Target, peptidyl-tRNA hydrolase from Rhodoblastus sphagnicola: MRLEVGRRCAGGSVAGKSGRTGIALRRLENQGYIARMKQVLLVNSALALPPGKMAAQVAHASIAAFLVATNANRQKWLDVGMPKIVLDGQNEAQLDMMLRRAREADIPAYLVRDAGRTVVAAGTVTCLGLGPAPIREIDALTGALVLLK

Starting binder, an 84-residue minibinder: DKKEKINLALRLALEFTDEIMKVLKKIPIDPDDPDVQDFIQQLLDFMDEIFDRDDDGELSDEELARAFRQLRREIREFGRERRQ

Predicted complex (target, then binder):
Amino acid sequence: MRLEVGRRCAGGSVAGKSGRTGIALRRLENQGYIARMKQVLLVNSALALPPGKMAAQVAHASIAAFLVATNANRQKWLDVGMPKIVLDGQNEAQLDMMLRRAREADIPAYLVRDAGRTVVAAGTVTCLGLGPAPIREIDALTGALVLLK
Amino acid sequence: DKKEKINLALRLALEFTDEIMKVLKKIPIDPDDPDVQDFIQQLLDFMDEIFDRDDDGELSDEELARAFRQLRREIREFGRERRQ
């Protein structure tokens, strides 16, 4: 698996604004309300990958999406313990559509394709990483999706 | 059971990614830095060698935990070398 090096999304300009009222935000951050970040990982469940292979693809998506996220979102996410949610992304067409929606919303995203070292064909779309980004922005994209069963 | 294997594999793989990210937090991250890209690719390749197998159900929980402990050591060693 190689990291895909493409043009950067403009997502950094969208998600980094957490300090609009600095004193009030610091008080709320001490309570954990304002610094709510997450990363969402969408699995191509139609492939029915073996558990280890699926987990490896999810890890690839998590790391690659982290690397293309804004520095501000990365730091906030790290500070709150790197929460991740794995969702059922259904199939390749759904993942491709979600990637386009993420780009339109300036949410950092990375689409993982398998390198062909296993039973699936090389270039097969396996997983999509979204974020880290503010929960409200990610929920706008993923709110209709269900947890991976 | 199959659901329990999926949950264990996901938990361990995501714990592995957390260890990578903790190291990356401690060094300057430039996504265009070839050394960072090479490090990440090497770790992902190691993960694939262990977990990207058609027979995943043959690894015991203890074998999985041992493999992830080994991977965590490799990550921490890379982070130590980058700080020098």

The site ran along a helical stretch of the target from Pro51 to Leu67, flanked by Trp77, Leu78, Met82 and Lys84. The binder's first helix covered this largely nonpolar surface, while its second helix faced the target's Gly52, Lys53, Ala56 and His60.

All structures and outcomes here were computed, not measured, with each effect drawn from comparing predicted interfaces. Each candidate was built on, and judged against, the best design up to that point, called the parent sequence.

## Candidate 1: Ile6Met

The predicted effect of Ile6Met was neutral for binding. In the binder's first helix, Ile6 had rested against the target's Pro51 and Met54. The unbranched, more flexible methionine kept only Met54, which suggested some tolerance in how this spot was covered. The parent sequence stayed as it was.

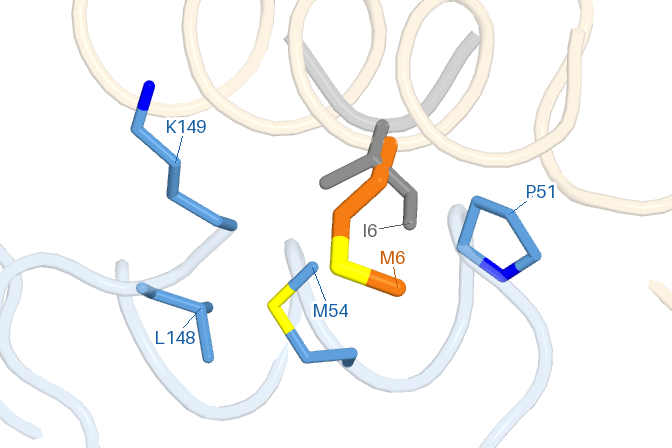
Ile6Met near the target's Pro51 and Met54, with the old side chain in gray, the new one in orange and target residues in blue. These views use one predicted model apiece and draw its polar contacts as dashes; the text counts only contacts that most of the models share.

## Candidate 2: Lys25Met

Lys25Met made no appreciable difference to modelled complex formation. Late in the first helix, Lys25 had touched the target's Leu78 and formed a salt bridge with its Asp79. Methionine gave up the charge pair but lay against the target's Phe66, Arg74, Gln75 and Leu78. Broader packing may have offset the lost bridge. The change was not kept.

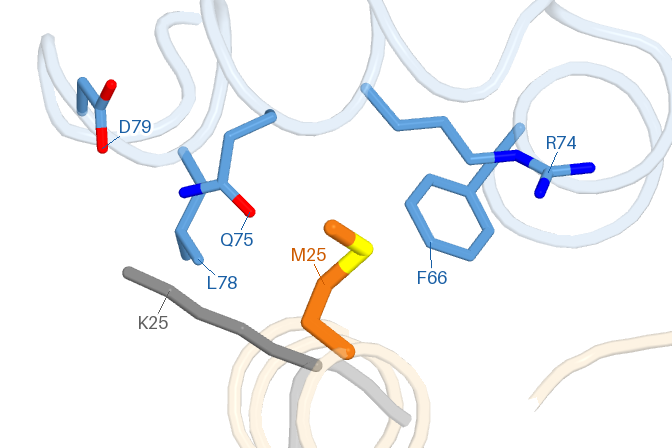
Lys25Met among the target's Phe66, Arg74, Gln75, Leu78 and Asp79.

## Candidate 3: Asp18Met

Asp18Met was predicted to preserve affinity. Asp18, midway along the first helix, had touched the target's Met82 and paired with its Lys84, and methionine retained only the Met82 contact. Surface salt bridges often contribute little because water competes for both charges, which may have applied here. Asp18 stayed.

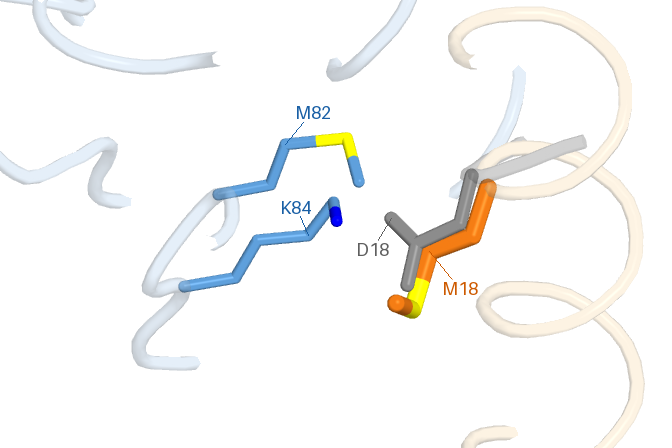
Asp18Met beside the target's Met82 and Lys84.

## Candidate 4: Met21Phe

Met21Phe was expected to make the binder tighter than the parent sequence. From the first helix, Met21 had reached into a hydrophobic patch formed by the target's Ile63, Phe66, Trp77 and Met82. Phenylalanine kept those partners and added Leu78 and Lys84. A broad, rigid ring probably filled this partly aromatic patch better than a slender, flexible chain. This candidate became the parent sequence.

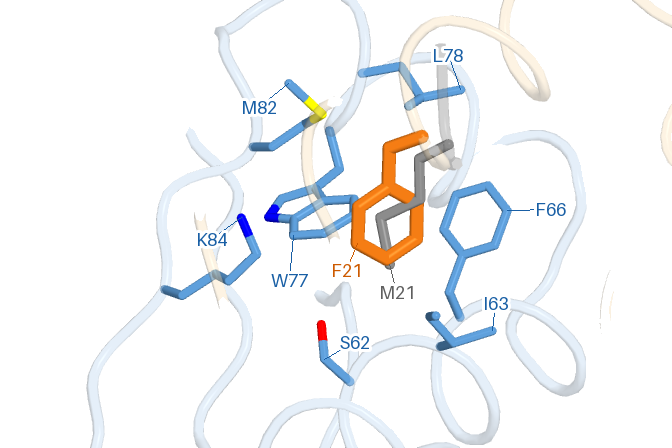
Met21Phe among the target's Ile63, Phe66, Trp77, Leu78, Met82 and Lys84.

## Candidate 5: Gln37Arg

The computed effect of Gln37Arg on binding was neutral. Gln37, in the second helix, had only grazed the target's Arg7. The longer arginine donated a hydrogen bond to the backbone of the target's Leu67, while the bridge from binder Lys25 to target Asp79 disappeared. The new bond brought no evident net benefit, and the parent sequence was retained.

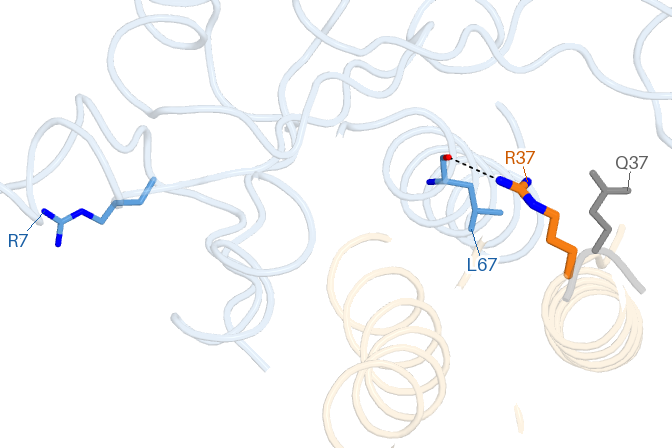
Gln37Arg with the target's Arg7 and Leu67.

## Candidate 6: Lys2Arg, Gln37Arg and Met47Leu

Together, Lys2Arg, Gln37Arg and Met47Leu gave a predicted gain in complex formation. At the start of the first helix, Lys2 had lacked a stable partner, whereas Arg2 hydrogen-bonded to the backbone of the target's Leu49. Arg37 made no lasting contact this time. In the second helix, Leu47 covered the target's Ala56 and Ala59, as methionine had.

The added hydrogen bond or leucine's lower flexibility could have helped. Gln37Arg had been neutral alone, but neither of the other changes was isolated, so the credit belonged to the set. All three entered the parent sequence.

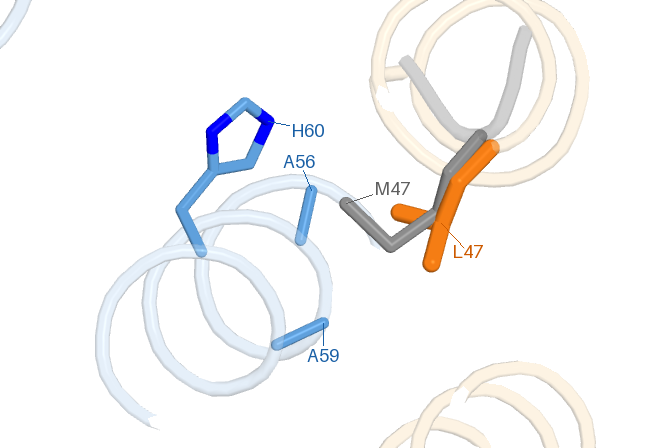
Met47Leu facing the target's Ala56, Ala59 and His60.

## Candidate 7: Ile6Val

Ile6Val was classed as affinity-preserving in the prediction. Valine has isoleucine's branching with one carbon fewer, and it still reached the target's Pro51 and Met54. Together with the methionine result, this suggested that binder position 6 accepted nonpolar side chains of several shapes. Ile6 remained.

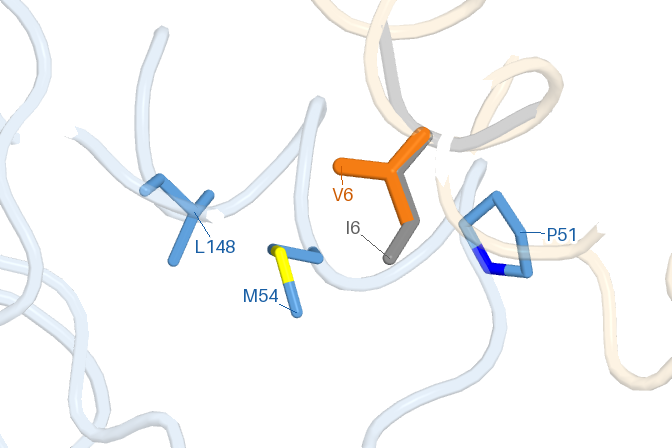
Ile6Val near the target's Pro51, Met54 and Leu148.

## Candidate 8: Arg2Leu, Leu10Ile and Leu14Ile

Arg2Leu, Leu10Ile and Leu14Ile left the binder, by prediction, neither tighter nor looser. All lay in the first helix. Leu2 traded the hydrogen bond to the target's Leu49 for nonpolar contact with its Pro51. Ile10 kept the target's Ala55 and Val58, while Ile14 kept Lys84 but lost Val58. The Arg2 bond therefore looked replaceable, although opposing effects could have cancelled. None of these changes was kept.

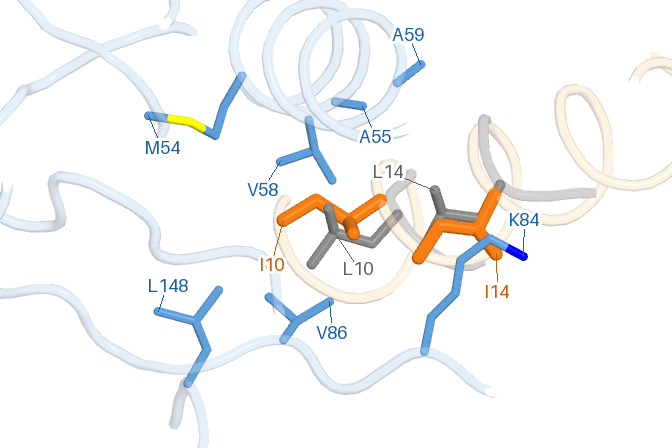
Leu10Ile and Leu14Ile near the target's Met54, Ala55, Val58, Ala59 and Lys84.

## Candidate 9: Leu47Gln

Leu47Gln had a neutral predicted effect on binding. Leucine had sat on the target's Ala56 and Ala59, but the polar glutamine merely brushed Ala59, His60 and Ile63. Other binder residues may have compensated, since Leu14 now reached the target's Ala59, and Phe51 and Asp52 reached its Ala56. The parent sequence kept Leu47.

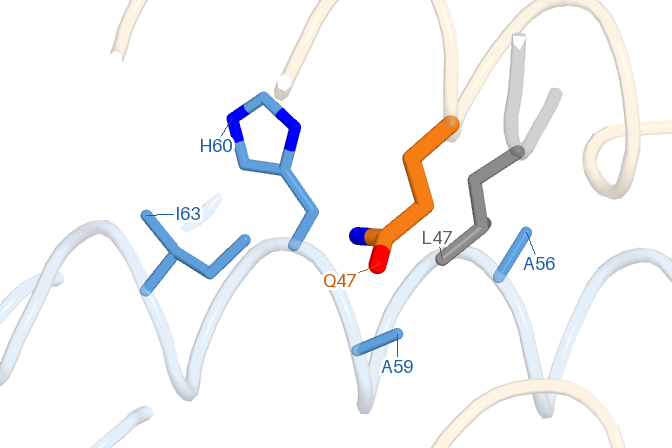
Leu47Gln beside the target's Ala56, Ala59, His60 and Ile63.

## Candidate 10: Leu44Phe

The modelled consequence of Leu44Phe for complex formation was a loss. Both side chains reached from the second helix to the target's His60 and Ile63, but the surrounding packing thinned. Binder Ile20 lost the target's Ile63, Leu47 lost Ala56, and Asp48 no longer packed against His60.

A new salt bridge from binder Asp45 to target Arg117 did not make up for this. The ring was probably a poor fit, holding its neighbours away from the target helix. The change was discarded.

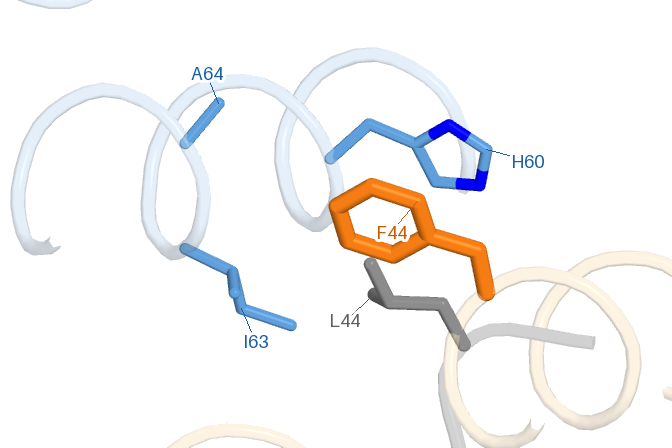
Leu44Phe against the target's His60, Ile63 and Ala64.

## Candidate 11: Leu44Val, Leu47Tyr and Arg53Lys

The combination of Leu44Val, Leu47Tyr and Arg53Lys, all in the second helix, was predicted to lower affinity sharply. The shorter Val44 kept the target's His60 but lost Ile63, and the bulky Tyr47 still lay over its Ala56 and Ala59. Binder Arg53 had only skimmed the target, and lysine there made no persistent contact.

The binder shifted on the site, and its Asp48 lost both packing and a hydrogen bond with the target's His60. Shrinking one side chain while enlarging its neighbour may have upset the fit between helices, though no single change could be blamed. The parent sequence stood.

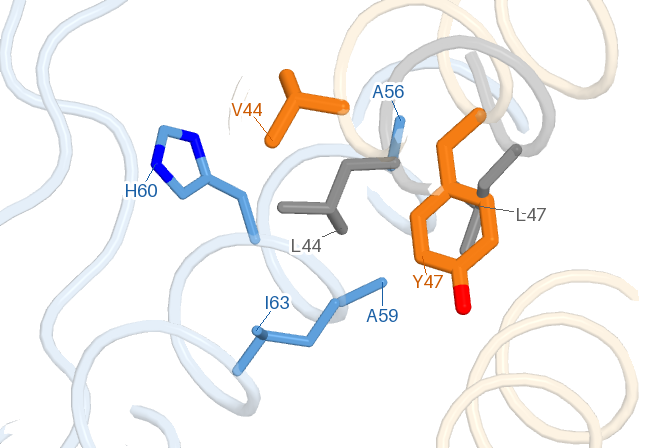
Leu47Tyr and Leu44Val opposite the target's Ala56, Ala59, His60 and Ile63.

## Candidate 12: Lys5His

Lys5His was expected to make a looser binder. Early in the first helix, both lysine and histidine touched the target's Pro51. Elsewhere, binder Leu14 lost the target's Val58, while Leu10 gained Val86 and Lys25 regained its bridge to Asp79. These mixed contacts did not explain the decline. Lys5 was retained.

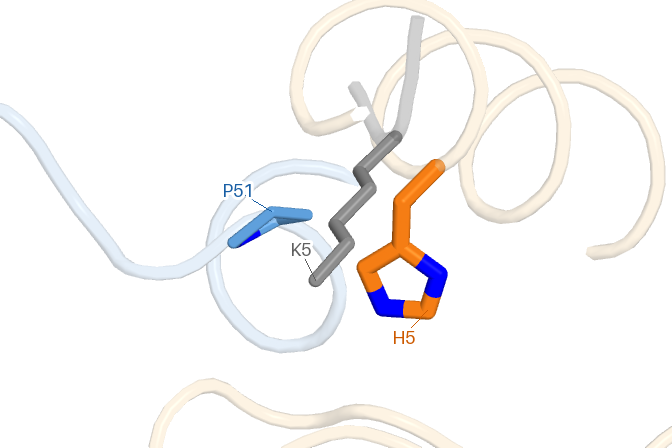
Lys5His next to the target's Pro51.

## Candidate 13: Ile6Val, Phe21Met and Asp52Asn

The joint effect of Ile6Val, Phe21Met and Asp52Asn was computed to be unfavorable for binding. Val6 kept the target's Pro51 and Met54. Met21 held the target's Phe66, Trp77 and Met82 but lost Ile63, Leu78 and Lys84. In the second helix, Asn52 replaced a salt bridge to the target's Lys53 with a hydrogen bond and touched its Arg117 and Thr118.

Ile6Val had been neutral alone, and Phe21Met reversed an earlier gain, so losing the ring was a plausible cause. A cost from Asp52Asn could not be excluded. The set was rejected.

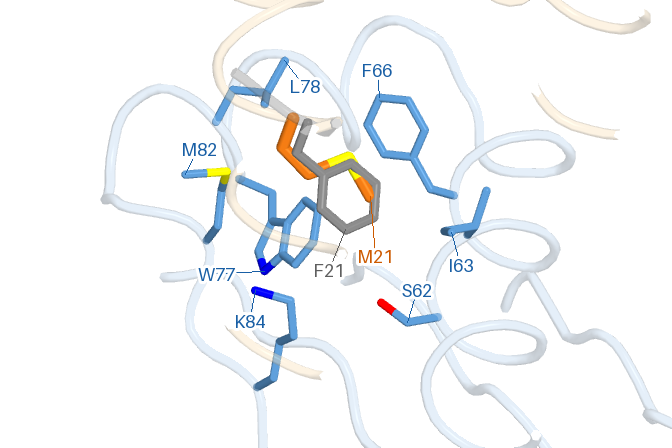
Phe21Met among the target's Ile63, Phe66, Trp77, Leu78, Met82 and Lys84.

## Candidate 14: Lys3Glu

For predicted complex formation, Lys3Glu made essentially no difference. Near the start of the first helix, either side chain touched the target's Lys149. Reversing the charge might seem attractive beside a lysine, but no salt bridge formed, perhaps because both chain ends were mobile and exposed. Lys3 stayed.

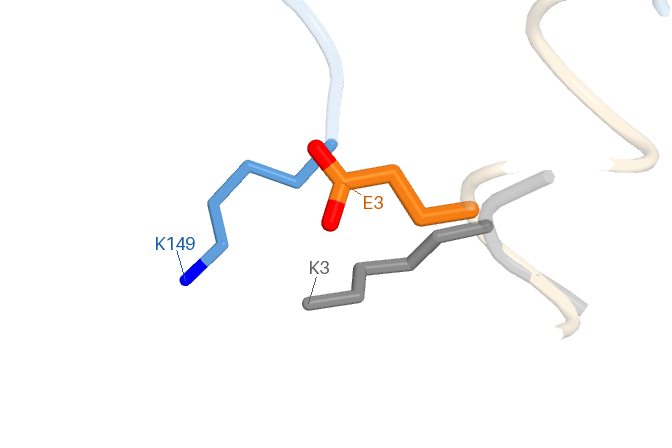
Lys3Glu beside the target's Lys149.

## Candidate 15: Asp54Trp

Asp54Trp was predicted to enhance affinity. At the end of the second helix, Asp54 had formed a salt bridge with the target's Lys53. Tryptophan instead lay against the target's Pro51 and Gly52. Proline rings pack well with aromatic faces, and glycine leaves the backbone accessible, so covering this surface probably outweighed the lost charge pair.

Contacts along the first helix also rearranged, with binder Leu10 regaining the target's Met54 and Ala9 losing its Pro51, among other shifts. This candidate became the parent sequence.

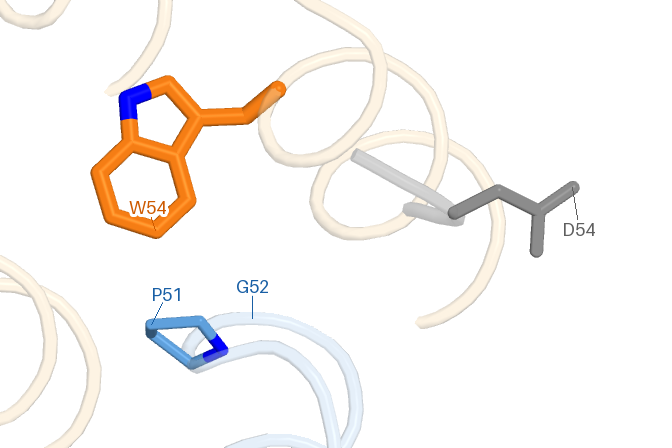
Asp54Trp at the target's Pro51 and Gly52, with the old binder overlaid on the new pose.

## Candidate 16: Pro31Leu

Pro31Leu left the binder neither tighter nor looser in the prediction. In the loop between the binder's helices, Pro31 had scarcely reached the target's Leu67 and Arg74, whereas leucine packed against both. Extra contact at the rim may have been worth little, or been offset by losing proline's rigidity. The change was not adopted.

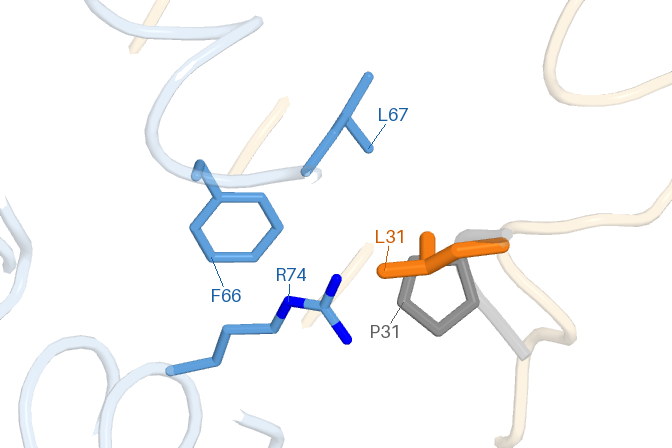
Pro31Leu near the target's Phe66, Leu67 and Arg74.

## The resulting design and what the site favored

The best design overall was candidate 15: DRKEKINLALRLALEFTDEIFKVLKKIPIDPDDPDVRDFIQQLLDFLDEIFDRWDDGELSDEELARAFRQLRREIREFGRERRQ

It carried Lys2Arg, Met21Phe, Gln37Arg, Met47Leu and Asp54Trp. Its interface was modelled with confidence, and it was predicted to bind far better than the starting binder.

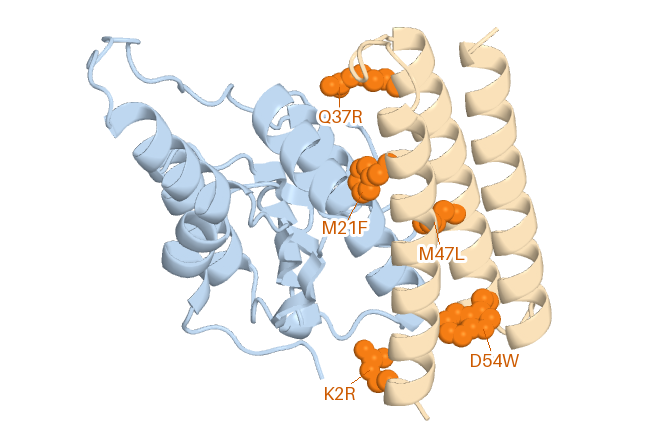
The final complex, with the target in pale blue, the binder in pale orange and side chains that differ from the start as orange spheres.

The predictions favored aromatic side chains at two binder positions: phenylalanine at 21, in the target's patch of Ile63, Phe66, Trp77 and Met82, and tryptophan at 54, over its Pro51 and Gly52. Between them, binder Ile6, Leu10, Ala13, Thr17, Leu47 and Phe51 supplied mostly nonpolar cover for the target helix. Leucine suited binder position 44, with neighbouring Asp48 hydrogen-bonded to the target's His60. Arg2, Arg37 and Leu47 were supported only as a group.

Binder positions 3, 6, 18, 25 and 31 tolerated the changes tried, and neither the Asp18 nor the Lys25 salt bridge appeared essential. The predictions argued against phenylalanine at 44, histidine at 5, and the combinations that put valine at 44 with tyrosine at 47 or returned methionine to 21. Overall, they favored rings on the target's receptive nonpolar patches and a close, undisturbed fit around its His60.